# Side-chain changes in a nanobody against a Streptomyces addiction module component

The target is an addiction module component from Streptomyces.

Target sequence: MLDRQAEPSHDEEHRMSTDPVGRFLTALDPEHREAIGARPRQEQERLAAAWERELEADDELDTLDELSPPAAEAEAARRVLNRETD

Starting nanobody (VHH) sequence: QWQLVESGGGLVQAGGSLRLSCTASGFTVDIAIMGWYRQTAGNEREWVAYILKSGSTVYADSVKGRFTISRDNAKNTVYLQMNSLKPEDTAVYYCAAGDKEGGIHHVYWGQGTPVTVSS

The two are predicted to dock like this:
């Protein structure tokens, strides 16, 4: 116990991993993750909710999720952000 | 019966390029999500790239910018163009097709084509 860097607790990391906002941010490429992560939390929550609806409602993303959950999450995130540009 | 046959694998030097082909029979490639996976010895298959029915593409971070998936509907074939190859790209590459019919997901696999990238 000579050196303890403060790390996020297991609970905090677990909450971020299961949190819709955290999962949505993880699905974004690094540039968009930085940009969206800097927005107010309420906006992040709105985008994460749209992302979850996209994953749930689209048959193609449902099929992609069966093939690879990370790929489906990334594509859903891209779709949500594309709609936000207007 | 849906079938997938991969070809184009081989030995290539690091920094080189290789194009894999996946020819489908029993369905047209534009009615399914088509993709590539790869597998190294002792590990699970990992996804590499997908091309969606719409033509949109999705890439794993490790290959983004180096690999390109494309589709030729006239030849019923999907390609994986692999550029700037690295030794860690050495794997057996599998073509896959996924669709959903009647609420049931189906996934079809090719037999695989080995790629070796030498340093």
């Amino acid at each position: 116990m000579l050196d303890r860097q403060a790390e996020p607790s297991h609970d905090e990391e677990h909450r971020m991993s299961t949190d819709p906002v955290g999962r949505f941010l993880t699905a974004l490429d690094p540039e968009h993750r930085e940009a969206i992560g800097a927005r107010p939390r309420q906006e992040q929550e709105r985008l994460a909710a749209a992302w979850e609806r996209e994953l749930e409602a689209d048959d193609e993303l449902d099929t992609l999720d069966e093939l690879s959950p990370p790929a489906a999450e990334a594509e859903a995130a891209r779709r949500v952000l594309n709609r936000e540009t207007d | 019966q849906w079938q997938l046959v991969e070809s184009g694998g081989g030995l290539v030097q690091a920094g080189g390029s290789l194009r894999l082909s996946c020819t489908a029979s029993g369905f047209t490639v534009d009615i399914a999500i088509m993709g590539w996976y790869r597998q190294t010895a002792g590990n699970e298959r990992e996804w590499v790239a997908y091309i969606l029915k719409s033509g949109s593409t999705v890439y794993a971070d490790s290959v983004k910018g180096r690999f390109t998936i494309s589709r030729d509907n006239a030849k019923n074939t999907v390609y994986l163009q692999m550029n700037s190859l690295k030794p860690e790209d050495t794997a057996v590459y599998y073509c896959a097709a996924g669709d959903k019919e009647g609420g049931i997901h189906h996934v079809y696999w090719g037999q695989g084509t080995p790629v070796t990238v030498s340093s």

All structures and outcomes described here are predictions from models, and none has been checked by experiment. Residues are numbered sequentially along each chain, without an antibody numbering scheme.

## CDR1 and CDR3 against the target's acidic helix

The first variant combines I33→F in CDR1 with G98→T in CDR3, and predicted affinity decreases relative to the starting design, which remains the incumbent. Binder I33 rests against target E60, T63, L64 and L67, while G98 only grazes T63 and L67. Larger side chains may crowd this shared patch, but the variant cannot be placed reliably, so its contacts are unknown.

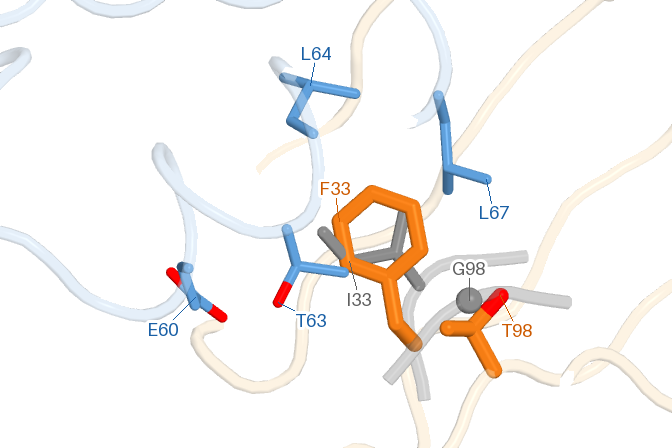
The changes I33→F and G98→T beside target E60, T63, L64 and L67, with old side chains in gray, new ones in orange and target residues in blue. The close-ups each come from a single predicted structure, whose polar contacts are dashed; the text goes by what most predictions agree on, which may be fewer bonds.

Pairing G98→E with H105→A also decreases predicted affinity. Binder H105 hydrogen-bonds to target D62 and lies against D62, T63 and E66. Alanine cannot make that bond, and glutamate brings negative charge toward an acidic helix. Either could be responsible, as no dependable structure emerges.

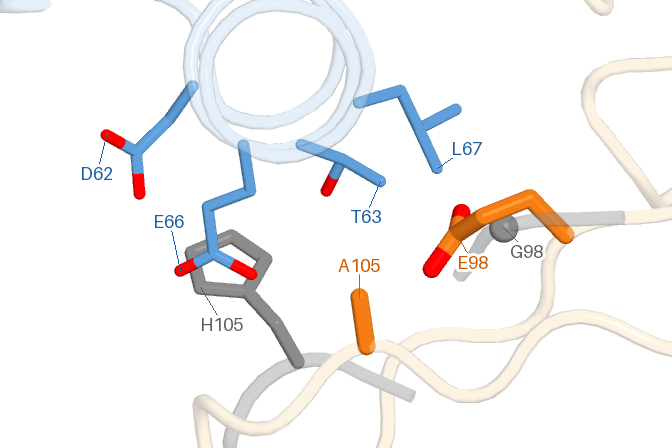
The changes H105→A and G98→E with target D62, T63, E66 and L67.

With S56→F and K100→L, predicted affinity decreases sharply. Binder S56 only brushes target E75 and R78, whereas K100 forms a salt bridge with target D62. The new binding mode is uncertain, but leucine has no charge to offer the aspartate, a plausible cost that cannot be separated from that of the phenylalanine.

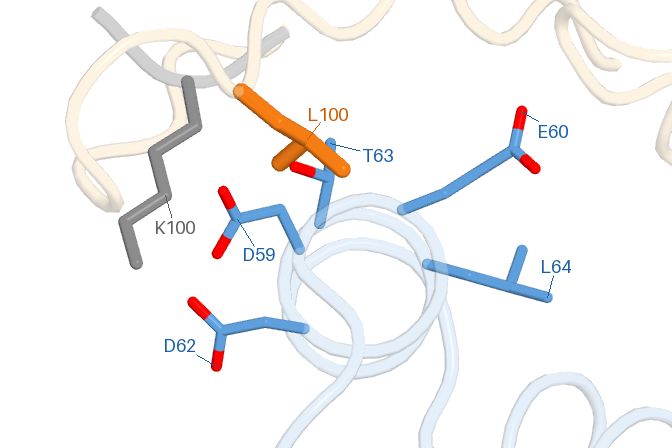
The change K100→L, laid onto the incumbent's pose, with target D59, E60, D62, T63 and L64.

## CDR2 and CDR3 around target L67

Predicted affinity decreases when Y50→Q accompanies G98→N. The ring of binder Y50 covers target L64, L67, S68 and A71, a largely nonpolar surface that glutamine would probably cover less well. Asparagine meanwhile adds bulk near target T63 and L67. The model settles on no clear arrangement for this variant.

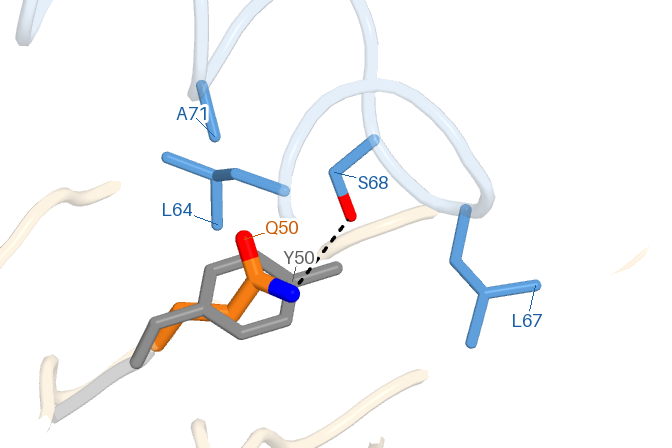
The change Y50→Q with target L64, L67, S68 and A71.

At the same positions, Y50→N and G98→R likewise decrease predicted affinity. Asparagine is shorter still than glutamine, and arginine, although opposite in charge to the helix, may not fit where glycine sits. Both explanations are inferences, since the complex is again poorly defined.

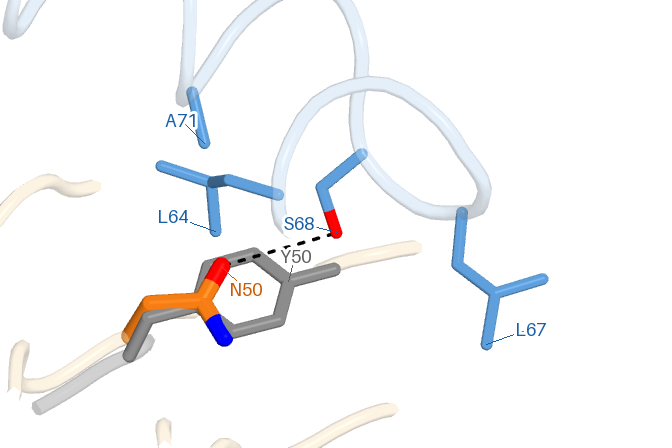
The change Y50→N with target L64, L67, S68 and A71.

## Polar contacts from target D59 to E66 and the neighbouring CDR2 surface

The combination of I33→N and H105→N increases predicted affinity, and this variant becomes the incumbent. Binder N33 exchanges the isoleucine's packing for a hydrogen bond to the backbone of target E60. N105 keeps the histidine's bond to target D62 and adds one to T63, as suits an amide that can both donate and accept.

Elsewhere, binder S54 gains hydrogen bonds to target E60 and binder W47 meets target A74, while binder Y37 loses its bond to the backbone of target L67. The richer polar network may explain the gain, though neither change can be credited alone.

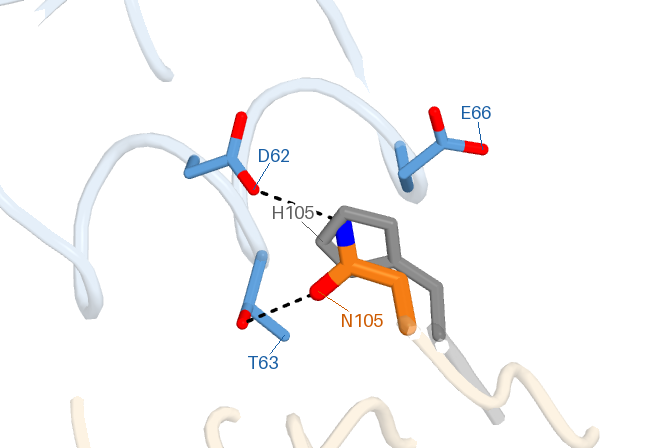
The change H105→N with target D62, T63 and E66.

Introducing V58→Y and K100→N into this incumbent produces a large decrease in predicted affinity. Binder V58 sits against target E75, and K100 now forms salt bridges with target D59 and D62. Asparagine cannot supply that charge pairing, and tyrosine may be too bulky, although there is no trustworthy structure to confirm either idea.

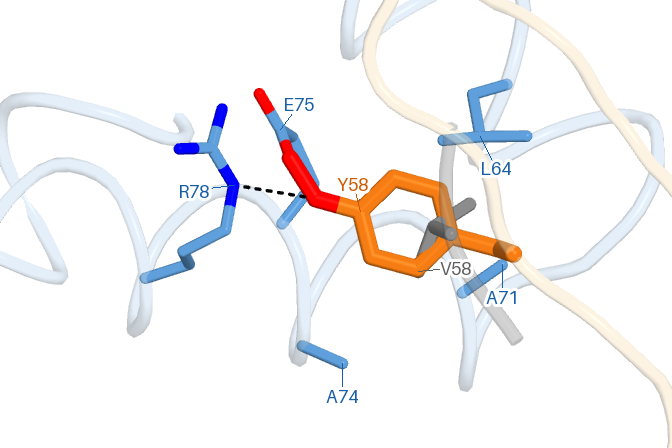
The change V58→Y with target L64, A71, A74, E75 and R78.

For N33→M with K53→N, predicted affinity again decreases steeply. Methionine lies against target T63, L64 and L67 but gives up the bond to E60. Binder residue 53 retains its own bond to E60, which uses the main chain. Binder Y37 regains its bond to target L67, yet N105 loses its bonds to target D62 and T63, and K100 its bridge to target D59. The cost may therefore arise partly in CDR3, away from either change.

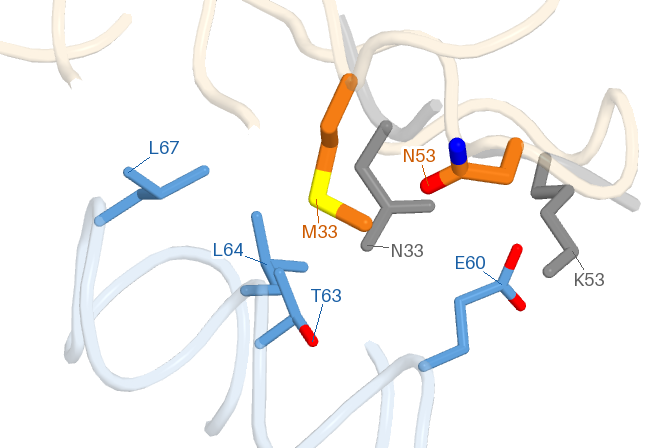
The changes N33→M and K53→N with target E60, T63, L64 and L67.

Together, G98→F and K100→R greatly decrease predicted affinity. Arginine preserves the positive charge facing target D59 and D62, so charge alone does not suffice here. Its broader head may pair differently, or phenylalanine may collide with target T63 and L67. The modelled placement is too uncertain to distinguish these possibilities.

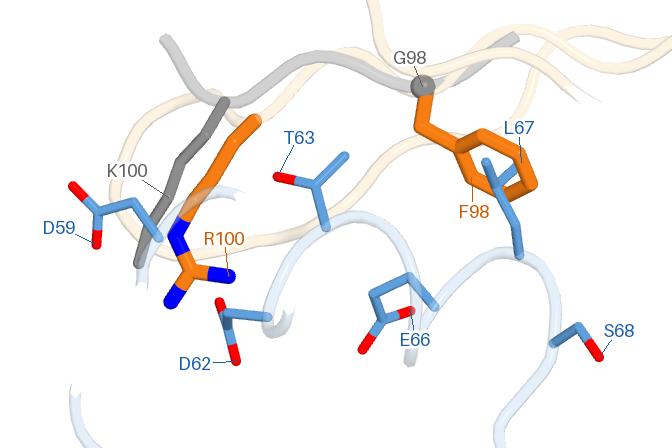
The changes K100→R and G98→F, laid onto the incumbent's pose, with target D59, D62, T63, E66 and L67.

A variant carrying Y50→R and V58→N shows a marked decrease in predicted affinity. It puts a charged side chain where tyrosine covers target L64, L67 and A71, and a polar one where valine meets target E75. Loss of nonpolar packing is a reasonable reading, though no reliable binding geometry is obtained.

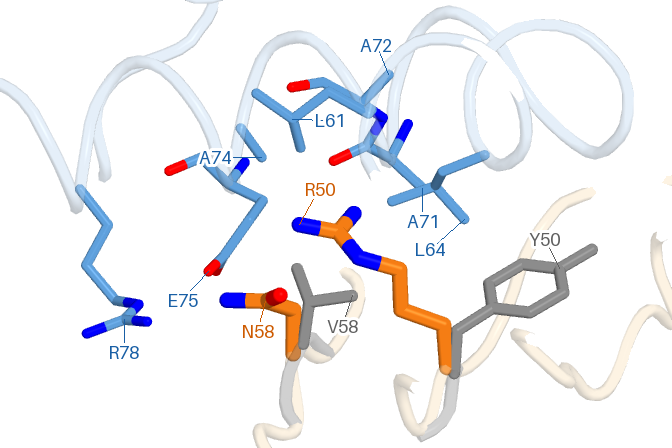
The changes Y50→R and V58→N, laid onto the incumbent's pose, with target L64, A71, A74, E75 and R78.

## CDR3 along target D62 to L67

When G98→D is combined with K100→Q, predicted affinity decreases substantially. The pair removes the lysine that bridges to target D59 and D62 and adds a carboxylate near the same acidic helix. Both would be expected to worsen the charge match, but the variant's contacts remain unresolved.

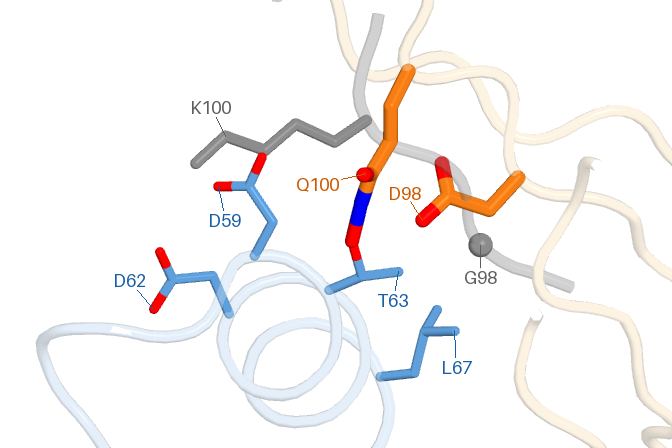
The changes K100→Q and G98→D with target D59, D62, T63 and L67.

With D99→T and V107→L, predicted affinity increases, and both changes are carried forward. Binder T99 only skims target T63, as the aspartate does, and L107 lies against target E66 and L67, as the valine does. Binder N105 gains a hydrogen bond to target E66, while K100 loses its salt bridge to target D59. Removing a negative charge may ease repulsion, and leucine may fill its site better, but the contributions cannot be separated.

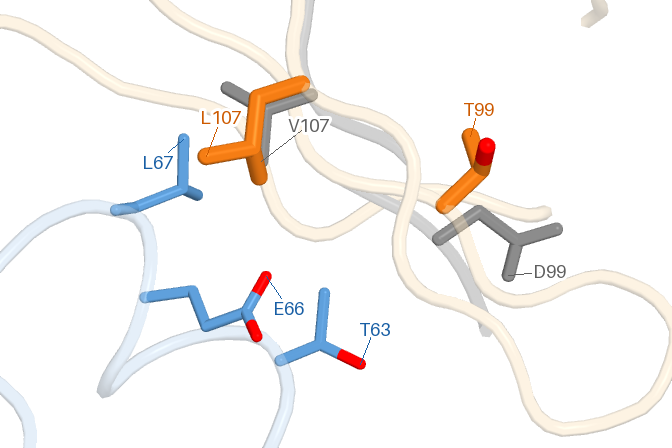
The changes V107→L and D99→T with target T63, E66 and L67.

## The nonpolar patch at target L64 and L67

The changes Y50→F and G98→A decrease predicted affinity. Phenylalanine covers the same target residues as tyrosine, and alanine now rests on target L67. Binder Y37 recovers its bond to the L67 backbone, and K100 trades packing against target D59 for a salt bridge. These contacts do not explain the decrease.

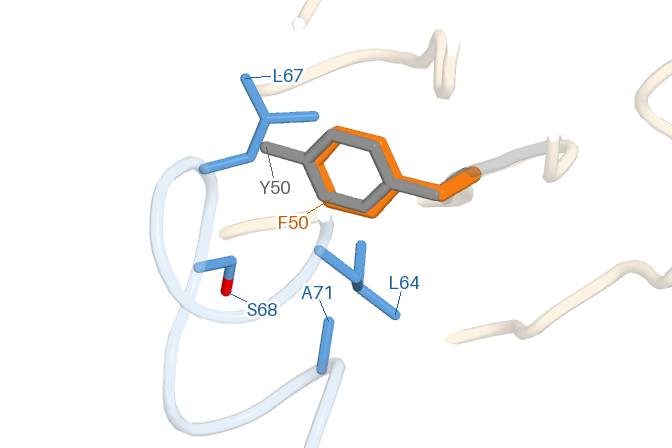
The change Y50→F with target L64, L67, S68 and A71.

Making N33→I alongside G102→D increases predicted affinity and gives a new incumbent. The restored isoleucine lies against target E60, T63, L64 and L67, and binder K53 gains packing against E60. In exchange, binder residues 33 and 54 lose their hydrogen bonds to E60, and L52 leaves target L64. Binder D102 makes no persistent contact, so burial of the isoleucine is the more direct explanation, although an effect of D102 on the loop cannot be excluded.

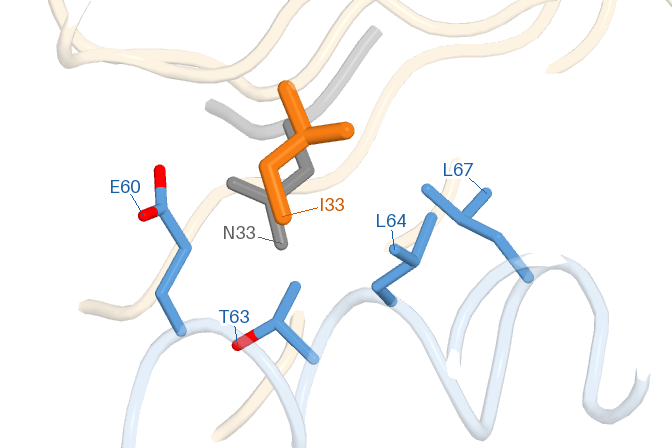
The change N33→I with target E60, T63, L64 and L67.

Combining I33→H with L107→V brings a pronounced decrease in predicted affinity. In the incumbent, both positions touch target L67. A polar ring at one and a shorter chain at the other may leave that leucine poorly covered, though the model cannot position this variant with confidence.

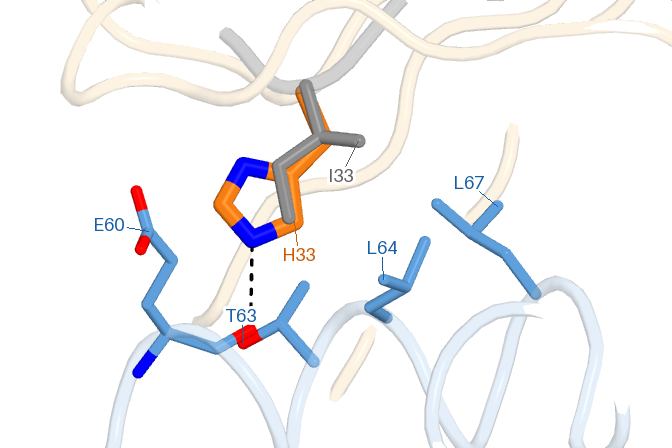
The change I33→H with target E60, T63, L64 and L67.

## Binder position 105 and the CDR2 face

After V58→A and N105→K, predicted affinity decreases. Lysine forms salt bridges with target D62 and E66 in place of the asparagine's hydrogen bonds to D62, T63 and E66. Alanine gives up the valine's packing against target A74 and E75. Binder Y50 gains a bond to target E75 and K100 a bridge to target D59, but binder I33 and Y50 both leave target L67, and W47 leaves target A74. The added charge pairs apparently fail to repay these losses.

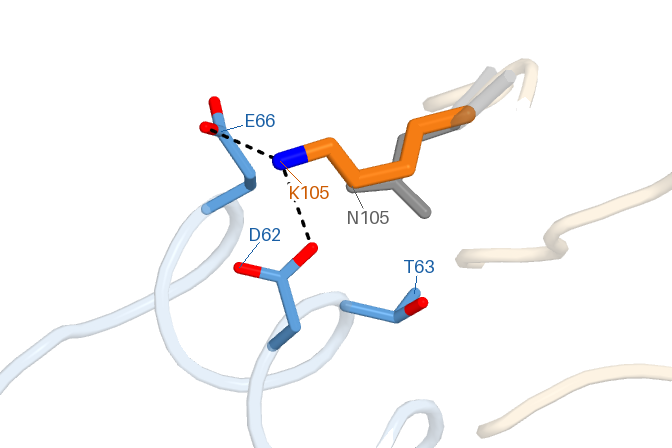
The change N105→K with target D62, T63 and E66.

The pair S54→R and N105→S also decreases predicted affinity. Binder residue 54 makes only glancing contact with target E60 before and after, so the arginine gains no salt bridge. Serine at 105 bonds to target E66 but not to D62 or T63, perhaps because it is too short, and binder K100 no longer rests on target D59.

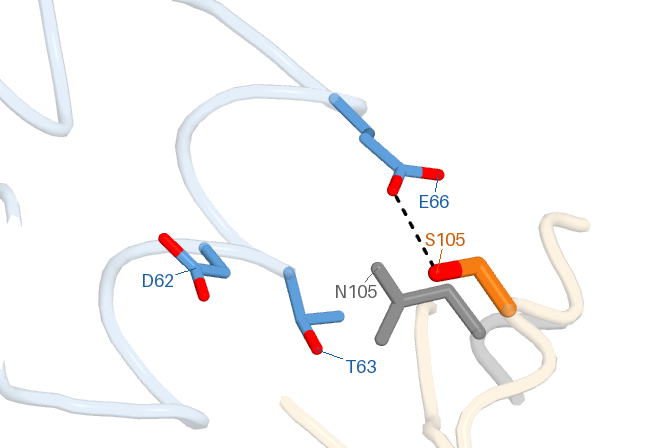
The change N105→S with target D62, T63 and E66.

With Y50→H and N105→W, predicted affinity decreases strongly. Histidine retains only target L64 from the patch that tyrosine covers, and tryptophan lies against target D62, T63 and E66 without hydrogen bonding. Binder Y37 gains contact with target L67 and S68, while V58 loses target A74 and K100 its packing against target D59. Both changed sites plausibly contribute.

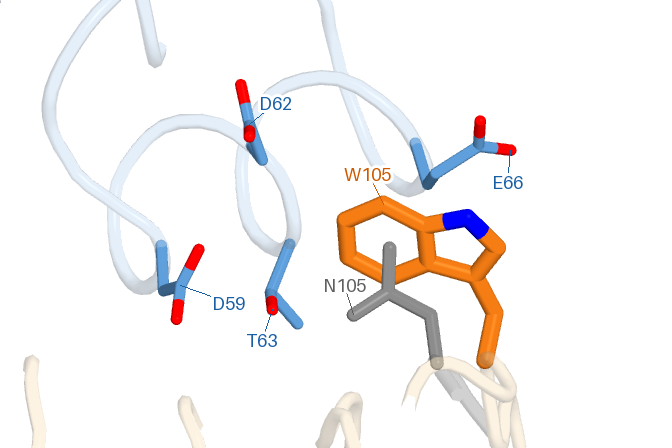
The change N105→W with target D59, D62, T63 and E66.

Joining Y50→H to N105→L gives another large decrease in predicted affinity. Histidine here reaches target L64 and L67 but misses S68 and A71, and leucine touches target E66 and L67 with no polar group to offer. Binder Y37, L52 and K100 gain contacts, but W47 and V58 lose target A74, and K100 slips off target D59. The shared histidine and the missing amide are both candidate causes.

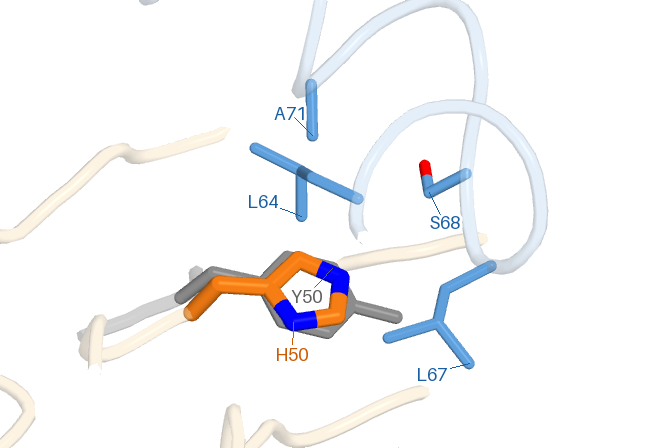
The change Y50→H with target L64, L67, S68 and A71.

## The interface as a whole

The best design is the incumbent formed by N33→I and G102→D. It differs from the start by D99→T, G102→D, H105→N and V107→L. Its predicted affinity is far higher, and its interface is modelled with moderate confidence.

Final sequence: QWQLVESGGGLVQAGGSLRLSCTASGFTVDIAIMGWYRQTAGNEREWVAYILKSGSTVYADSVKGRFTISRDNAKNTVYLQMNSLKPEDTAVYYCAAGTKEDGINHLYWGQGTPVTVSS

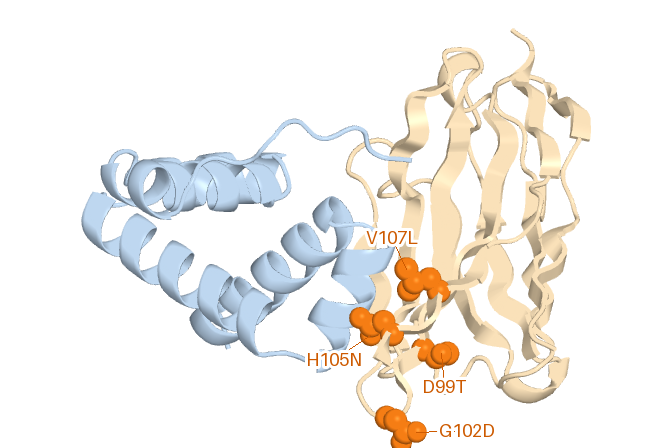
The whole final complex, with the target in pale blue, the binder in pale orange and the side chains that differ from the start as orange spheres.

The predictions favor a binder that covers target L64 and L67 with closely fitting, largely nonpolar side chains: isoleucine at 33, tyrosine at 50 and leucine at 107. Asparagine is also accommodated at 33. Binder W47 and V58 extend the packing across target P70, A71, A74 and E75, while L52 and K53 meet target E60. In the framework, binder D61 and K64 form salt bridges with target R33 and D29, respectively, although no variant probes them.

Along the acidic helix, the predictions favor lysine at 100, paired with target D62, and asparagine at 105, hydrogen-bonded to target D62, T63 and E66. Glycine at 98 and a neutral residue at 99 accompany them. Because the changes all come in pairs, these preferences are inferences, firmest where a pattern repeats. On that basis, the predictions disfavor any side chain at 98, rings at 33, and replacement of Y50, V58, K100 or N105. They also argue against adding salt bridges at the expense of the packing around target L67.